# Editing a nanobody against an ABM domain-containing protein

The target is an ABM domain-containing protein: MPYIIATNTYPSHKQNEVIKKYLELIPKYPTDESTGEVVAQPVAFTNKGFKVLSIWEVKEGKFEEAFRRINTYFYEFKDIEGYEADIRVLSTFPEAISIAGIPSPE

The starting nanobody, numbered sequentially: QVQLVESGGGLVQPGGSLRLSCAASGFIISRRLNSWVRQAPGEGFEWVSSILGDGRVYDGDSAKGRFTTSRDDAKNTLYLQMSNLQPEDTGVYYCATYEILDIFKVIESWGQGTQVTVSS

The predicted pose of the binder on its target:
Amino acid sequence: MPYIIATNTYPSHKQNEVIKKYLELIPKYPTDESTGEVVAQPVAFTNKGFKVLSIWEVKEGKFEEAFRRINTYFYEFKDIEGYEADIRVLSTFPEAISIAGIPSPE
Amino acid sequence: QVQLVESGGGLVQPGGSLRLSCAASGFIISRRLNSWVRQAPGEGFEWVSSILGDGRVYDGDSAKGRFTTSRDDAKNTLYLQMSNLQPEDTGVYYCATYEILDIFKVIESWGQGTQVTVSS
């Protein structure tokens, strides 16, 4: 089952706008682990701004639903100047070595 | 046990005012993220405002300029002062408290809500 990786960046001076949007979205996007769960959500504080990495592990057969929800969520931030989101699909390490013909641990 | 009880709703004419209260128990209100959220008939939840532990308030677009969120730490109570109410403000108003674990994993507790009806 693949990962969905969301990388979000925004200038530090936009933090209040990002916080406001996040607060607005809490009741709109209630907890829902039916399609997967966040594995990690590290944050980098850089001289260019903030960088947030969110790693989502998808449940079997739920990729399209999970991907749509994650894209829909980050699209809500589109009007914040300087906010960028990059969403990618990555294999797990067991999946990758299995494709290469190396038996994976369960 | 975390509990939130809203009060102060009612029927009011357009342009009127109401003050909503949310009495909290089982946690210290100044140590949590607390929000007012509303739901109009037949619609989803709309965020109204939030107050952070340090007292900063963030207002939603519909509340800006008309509603004031405040907190009385001695009474462990959250307030929403609403003015210049219009029919589109009609709905059930909830207070909620949150513990945020990640973007899609939020432990939330809600009150039962208080009805606000704005009609002539």
């Amino acid at each position: 089952m693949p990962y969905i990786i969301a990388t979000n960046t925004y200038p530090s001076h936009k933090q209040n706008e990002v916080i406001k949007k996040y607060l607005e979205l809490i009741p709109k996007y209630p907890t829902d682990e039916s399609t997967g769960e966040v594995v990690a959500q590290p944050v980098a504080f850089t001289n260019k701004g903030f960088k947030v990495l969110s790693i989502w592990e998808v449940k079997e057969g739920k990729f399209e639903e999970a991907f749509r929800r994650i894209n829909t969520y980050f699209y809500e931030f589109k009007d914040i100047e300087g906010y960028e989101a990059d969403i990618r699909v990555l294999s797990t390490f067991p999946e990758a070595i299995s494709i290469a013909g190396i038996p994976s641990p369960e | 046990q975390v509990q939130l009880v809203e009060s102060g709703g009612g029927l009011v004419q357009p342009g009127g005012s109401l003050r909503l209260s949310c009495a909290a128990s089982g946690f210290i209100i100044s140590r949590r993220l607390n929000s007012w959220v509303r739901q109009a008939p037949g619609e989803g939840f709309e965020w109204v405002s939030s107050i952070l532990g340090d007292g900063r308030v963030y207002d939603g677009d519909s509340a800006k300029g008309r509603f004031t969120t405040s907190r009385d730490d001695a009474k462990n109570t959250l307030y929403l002062q609403m003015s210049n109410l219009q029919p589109e403000d009609t709905g059930v108003y909830y207070c909620a408290t949150y513990e945020i674990l990640d973007i899609f994993k939020v432990i939330e507790s809600w009150g039962q809500g208080t009805q606000v009806t704005v009609s002539s």

Every structure and outcome here is a computed prediction, not a laboratory measurement.

## Round 1: S50→R/F104→L

Problem: Does S50→R/F104→L affect predicted binding?

Solution: It seems to: binding weakens sharply against the starting design, our reference. There, binder S50 rests against target L23, and F104 against target W56 and Y73. The variant has no reliable pose, so neither edit can be singled out.

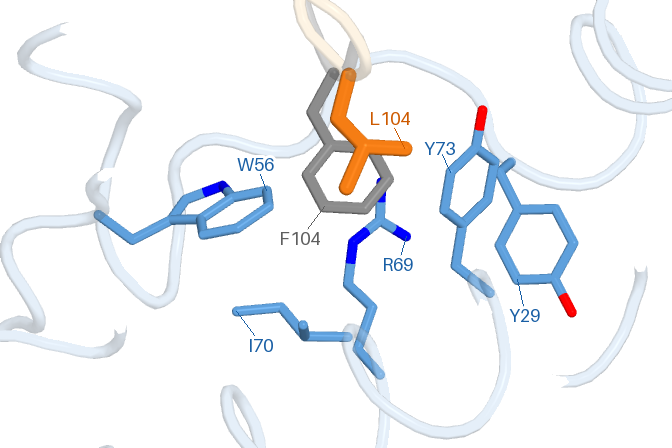
F104→L near target W56 and Y73, with the old side chain gray, the new one orange and target residues blue. Here and below, any dashes link polar atoms that lie close in one sampled model; a bond that most other predictions lack is treated as absent in the text.

## Round 2: R56→K/D59→N

Problem: R56→K/D59→N: keep or toss?

Solution: Either; predicted binding is about the same, and the reference stays. Before and after, these CDR2 positions only graze target N16 and K20, which probably explains their tolerance.

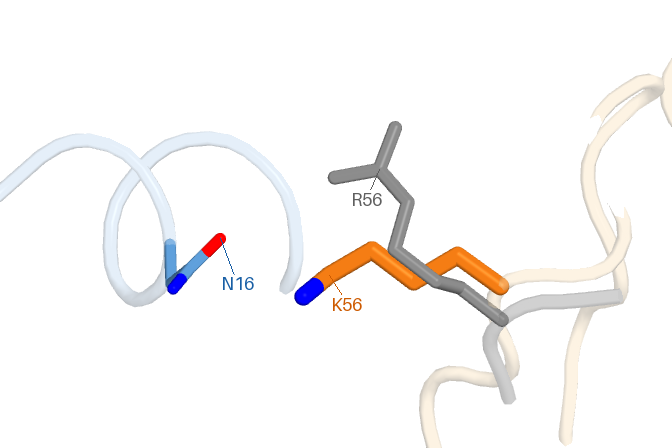
R56→K beside target N16.

## Round 3: I103→T/F104→M

Problem: Is predicted binding lost with I103→T/F104→M?

Solution: No, it's roughly preserved, and the reference stands. In CDR3, threonine keeps isoleucine's backbone hydrogen bond to target Q41 and adds a side-chain one. Methionine still meets target W56 and Y73 and reaches Y29 and I70, so a flexible hydrophobe seems acceptable here.

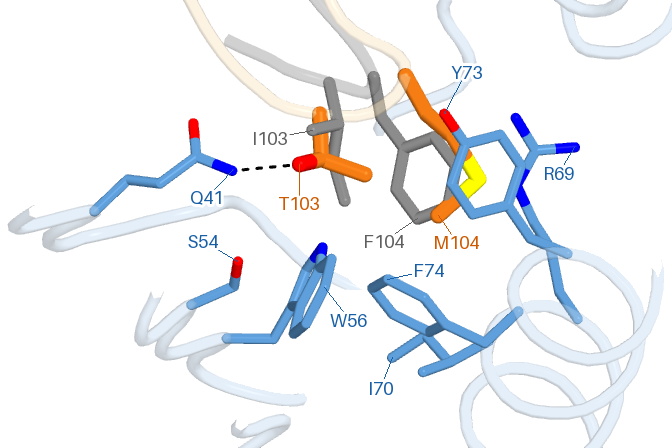
I103→T/F104→M among target Q41, W56, Y73 and F74.

## Round 4: L33→F/S50→G

Problem: True or false: L33→F/S50→G is predicted to bind less tightly than the reference.

Solution: True. In CDR1, phenylalanine keeps leucine's contact with target L23 and adds I26. But G50 and framework W47 both lose L23, and binder V37 leaves target P27. The fit along this helix appears to suffer.

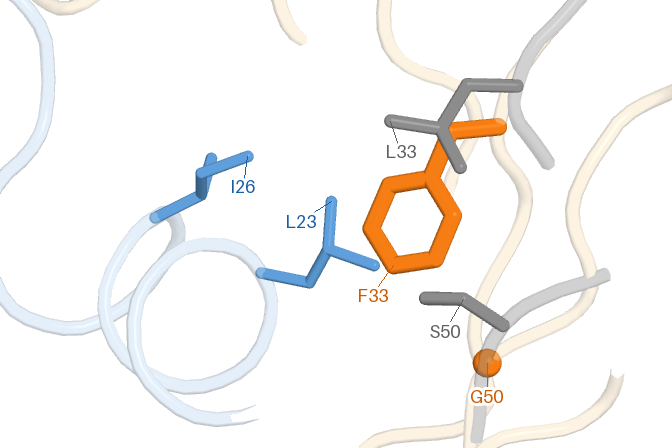
L33→F/S50→G beside target L23 and I26.

## Round 5: L33→I/S50→N

Problem: Does L33→I/S50→N change predicted binding?

Solution: It seems to: binding falls steeply. Both original residues touch target L23, and the variant finds no convincing pose. Isoleucine's branching or asparagine's larger polar group might crowd that leucine.

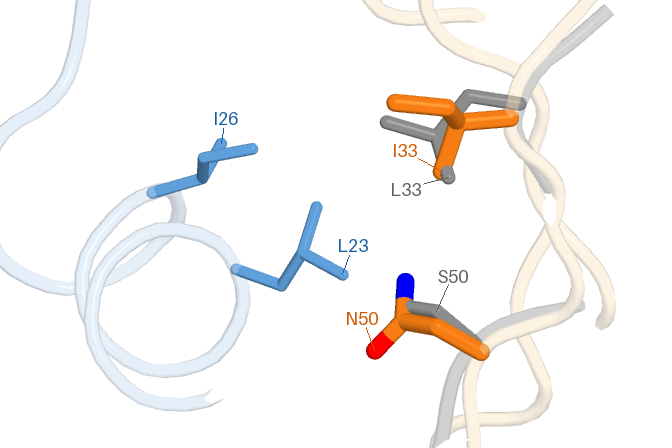
L33→I/S50→N near target L23 and I26.

## Round 6: Y58→K/I103→M

Problem: Y58→K/I103→M: keep or toss?

Solution: Toss; predicted binding is much worse, with no dependable pose. Binder Y58 had hydrogen-bonded to target N16 and covered I19, K20 and L23, while I103 met Q41 and F74. Lysine near target K20 could be repelled, though methionine may also contribute.

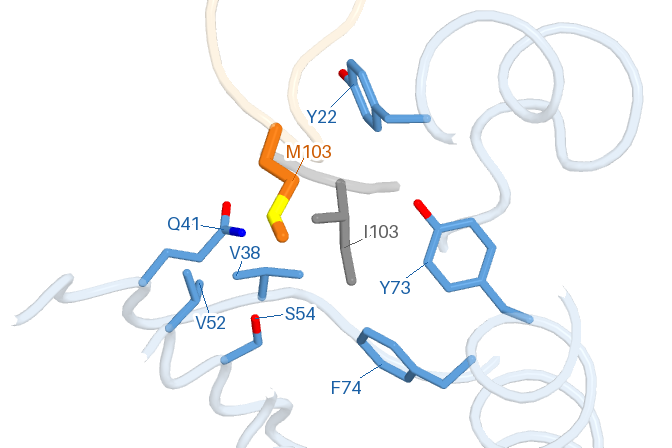
I103→M near target Q41, Y73 and F74.

## Round 7: Y58→M/D102→P

Problem: Is predicted binding lost with Y58→M/D102→P?

Solution: Yes, it declines. Methionine covers the same target residues as tyrosine but cannot keep its hydrogen bond to N16, although binder R56 gains one. Proline retains target V38 and adds Q41, while binder K105 stops packing against target E33. The missing tyrosine or a stiffer loop could be responsible.

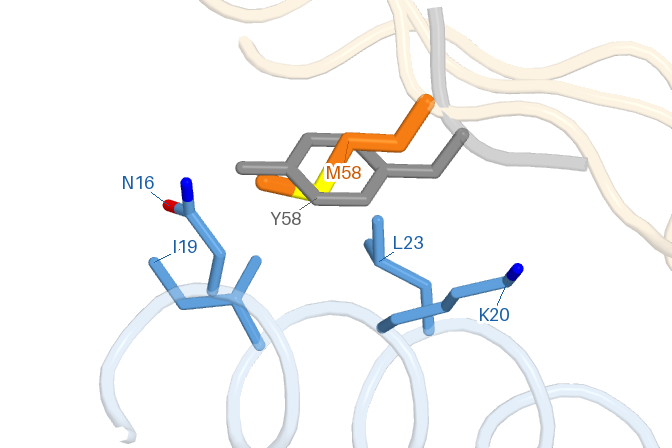
Y58→M against target N16, I19, K20 and L23.

## Round 8: I100→W/D102→S

Problem: True or false: I100→W/D102→S is predicted to bind less tightly than the reference.

Solution: False; it binds more tightly in the model and becomes the reference. I100 lay against target Y22, whereas W100 has no stable contact. Position 102 trades target V38 for a backbone hydrogen bond to Y22. Binder L101 now meets Y22, and F104 reaches target Y29, suggesting that the loop settles better.

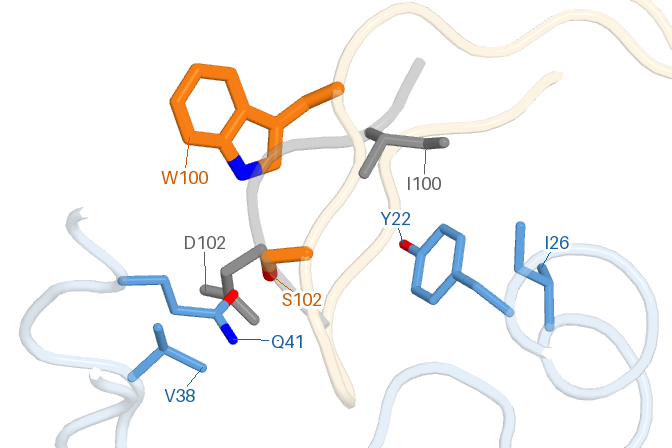
I100→W/D102→S near target Y22, I26 and V38.

## Round 9: S102→G/F104→Y

Problem: Does S102→G/F104→Y affect predicted binding?

Solution: It seems to: binding weakens greatly. Glycine loses the bond to target Y22. F104 had nestled among target Y29, W56, R69, I70 and Y73, but tyrosine moves to V39 and A40. Its hydroxyl may suit that largely hydrophobic pocket poorly, or glycine may loosen the loop.

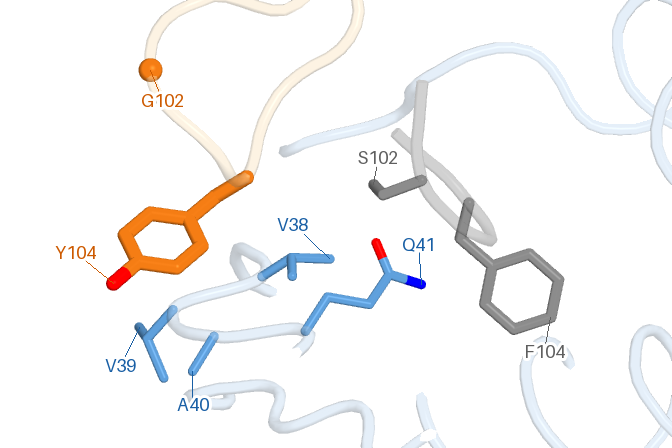
S102→G/F104→Y near target V39 and A40, with the old binder laid onto the new pose.

## Round 10: L33→S/K105→I

Problem: L33→S/K105→I: keep or toss?

Solution: Toss; predicted binding drops heavily, and the pose shifts. Serine lets go of target L23. Isoleucine touches target V38 but cannot form lysine's salt bridge with target E33. Either loss could unsettle the nanobody.

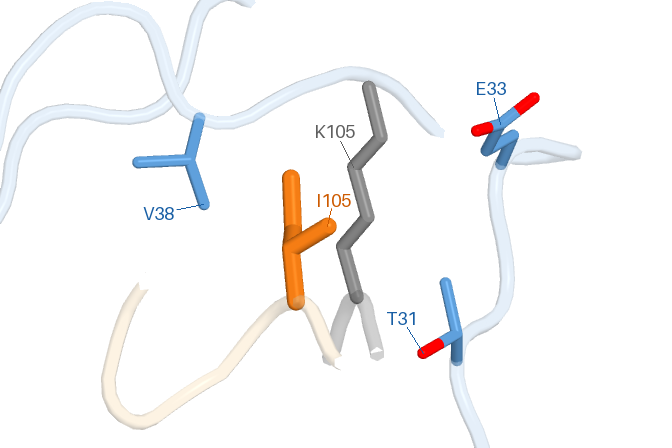
K105→I near target T31, E33 and V38.

## Round 11: D59→I/I103→W

Problem: Is predicted binding lost with D59→I/I103→W?

Solution: Yes, it declines. Position 59 still only brushes target K20. Tryptophan gains hydrogen bonds to target Y22 and Y73 but gives up isoleucine's packing against W56 and F74, and binder F104 leaves target Y29. The bulky ring seems to displace the loop.

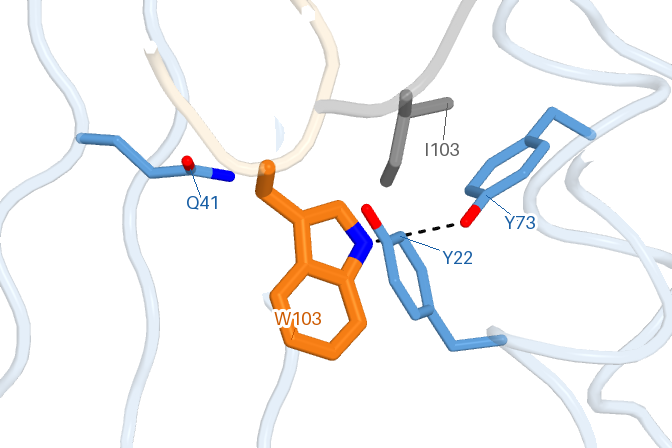
I103→W near target Y22, Q41 and Y73, with the old binder laid onto the new pose.

## Round 12: Y98→F/F104→E

Problem: True or false: Y98→F/F104→E is predicted to bind less tightly than the reference.

Solution: True, by a wide margin, and no credible pose emerges. Binder Y98 had leaned on target I26, and F104 had filled the pocket by target W56. Glutamate would be costly to bury there, especially near target D32, though losing the Y98 hydroxyl may also matter.

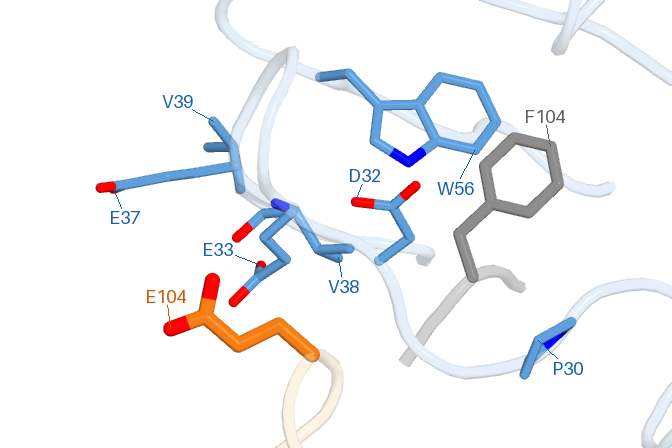
F104→E near target D32, E33 and W56, with the variant laid onto the earlier design's pose.

## Round 13: W100→G/L101→F

Problem: Does W100→G/L101→F change predicted binding?

Solution: It seems to: binding improves, and this becomes the reference. Position 100 makes no lasting contact either way. Leucine touched target Y22, while phenylalanine also reaches I26, Y29 and Y73. Binder S102 and I103 switch their backbone hydrogen bonds to target W56 and R69. The ring plausibly suits this aromatic patch, and glycine may help the loop turn.

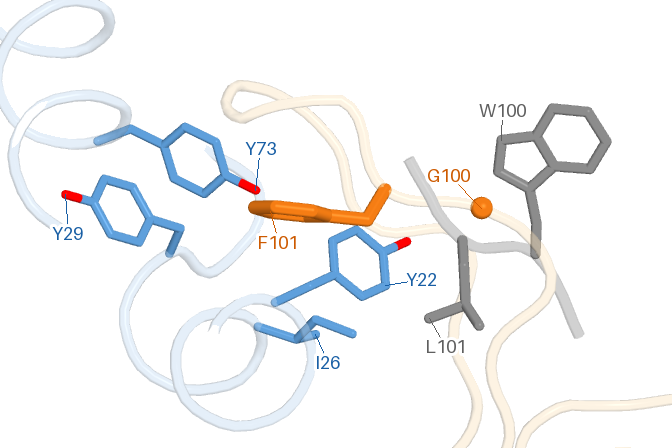
W100→G/L101→F beside target Y22, I26, Y29 and Y73.

## Round 14: Y98→L/I103→Y

Problem: Y98→L/I103→Y: keep or toss?

Solution: Toss; predicted binding is far weaker. Leucine keeps target I26, but Y103 exchanges target W56 and R69 for Y22 and Q41. Binder F101 loses target I26, Y29 and Y73. Again, a large ring at 103 may push the loop out of place.

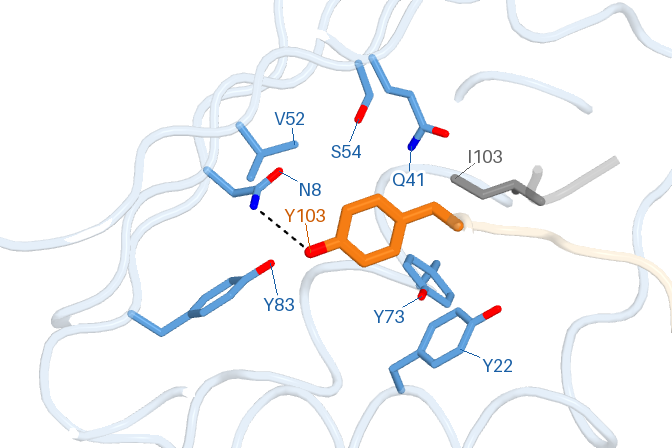
I103→Y near target Y22, Q41 and Y73, with the old binder laid onto the new pose.

## Round 15: R56→A/F104→Y

Problem: Is predicted binding lost with R56→A/F104→Y?

Solution: Yes, it falls sharply. Alanine gives up only a glancing contact with target N16. Tyrosine loses phenylalanine's backbone hydrogen bond with target D32 and its packing against G36, A66, R69 and I70, making it the likelier cause.

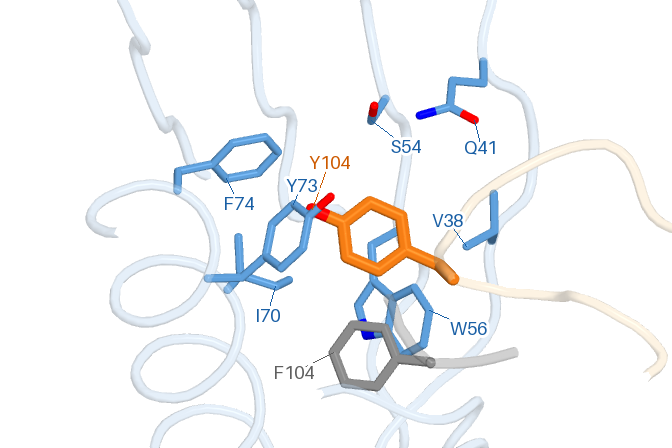
F104→Y near target W56, Y73 and F74.

## Round 16: F104→Y/K105→R

Problem: True or false: F104→Y/K105→R is predicted to bind less tightly than the reference.

Solution: True, much less. Tyrosine keeps target W56 but shifts toward V38, and arginine only skims target E33, where lysine had packed. Binder F101 also slips off target I26, Y29 and Y73, so small chemical changes appear to disturb the whole loop.

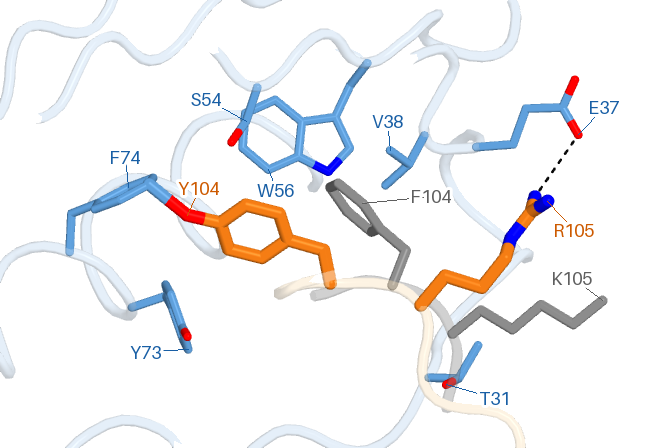
F104→Y/K105→R near target T31, V38 and W56, with the old binder laid onto the new pose.

## Round 17: I103→P/K105→R

Problem: Does I103→P/K105→R affect predicted binding?

Solution: It seems to: binding weakens drastically. Arginine forms a salt bridge with target E33, but of isoleucine's target contacts, proline retains only Y73. Binder S102 loses target V38 and W56, and F101 loses Y29. Proline's rigid backbone may distort the loop.

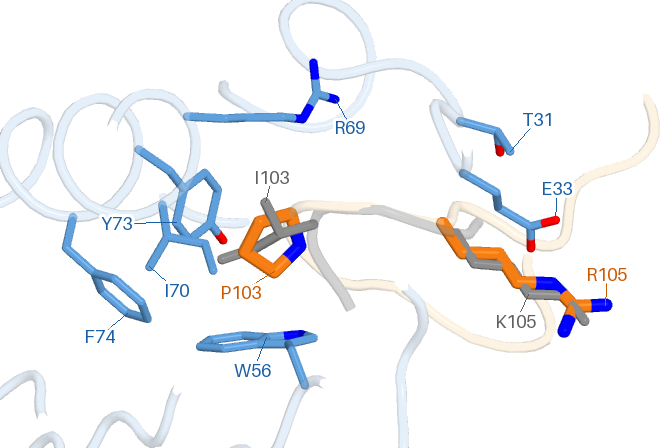
I103→P/K105→R near target E33, W56 and Y73.

## Round 18: I103→P/F104→Y

Problem: I103→P/F104→Y: keep or toss?

Solution: Toss; predicted binding is far worse. Proline keeps the backbone bond to target R69, and tyrosine stays in the pocket, adding hydrogen bonds to target T35 and A66. These contacts don't explain the drop, but binder F101 again loses target I26, Y29 and Y73, which may outweigh them.

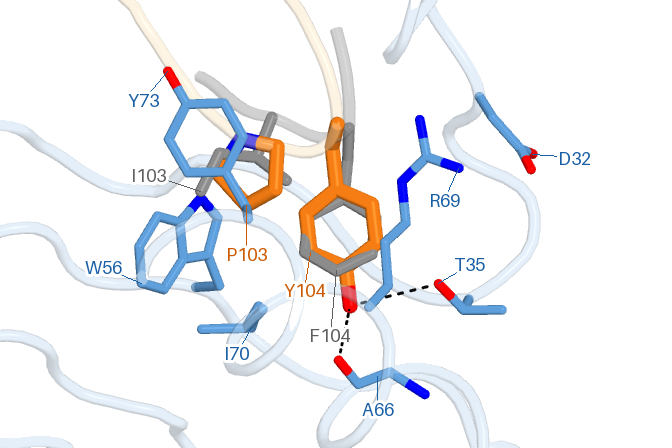
I103→P/F104→Y among target D32, T35, W56, A66 and R69.

## The final design

The best design comes from round 13 and carries I100→G/L101→F/D102→S relative to the start: QVQLVESGGGLVQPGGSLRLSCAASGFIISRRLNSWVRQAPGEGFEWVSSILGDGRVYDGDSAKGRFTTSRDDAKNTLYLQMSNLQPEDTGVYYCATYEGFSIFKVIESWGQGTQVTVSS

It is predicted to bind better than the starting nanobody, with moderate confidence in the modelled interface.

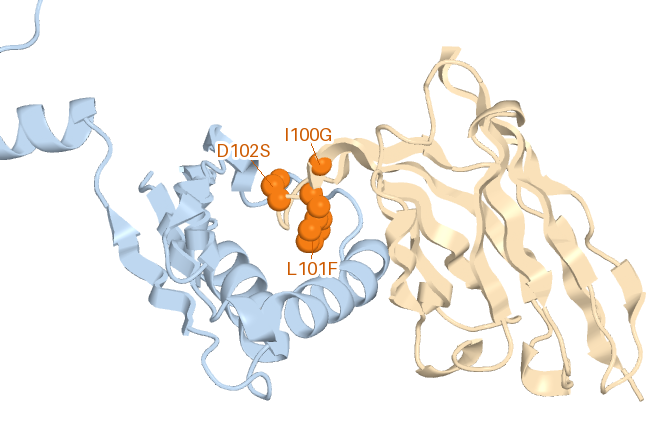
The final complex, with the target pale blue, the binder pale orange and the changed side chains as orange spheres.

## What this target wants from a binder

The predictions favor a CDR3 with phenylalanine at 101, against target Y22, I26, Y29 and Y73, and another at 104, among target W56, A66, R69 and I70. Methionine at 104 is tolerated in an earlier design. Between them, they favor serine at 102 and a compact, branched residue at 103, either isoleucine or, in that earlier design, threonine. Position 100 needs no side-chain contact.

Along the target's N16–P27 helix, they favor keeping binder L33, W47, S50, Y58 and Y98, with D61 paired to target K20. Lysine at 105 remains the preferred partner for target E33, while binder positions 56 and 59 accept conservative edits.

They disfavor tyrosine or glutamate at 104, large rings or proline at 103, and new hydrogen bonds that come at the cost of hydrophobic packing. Because every round pairs its edits, these preferences for single positions remain inferences.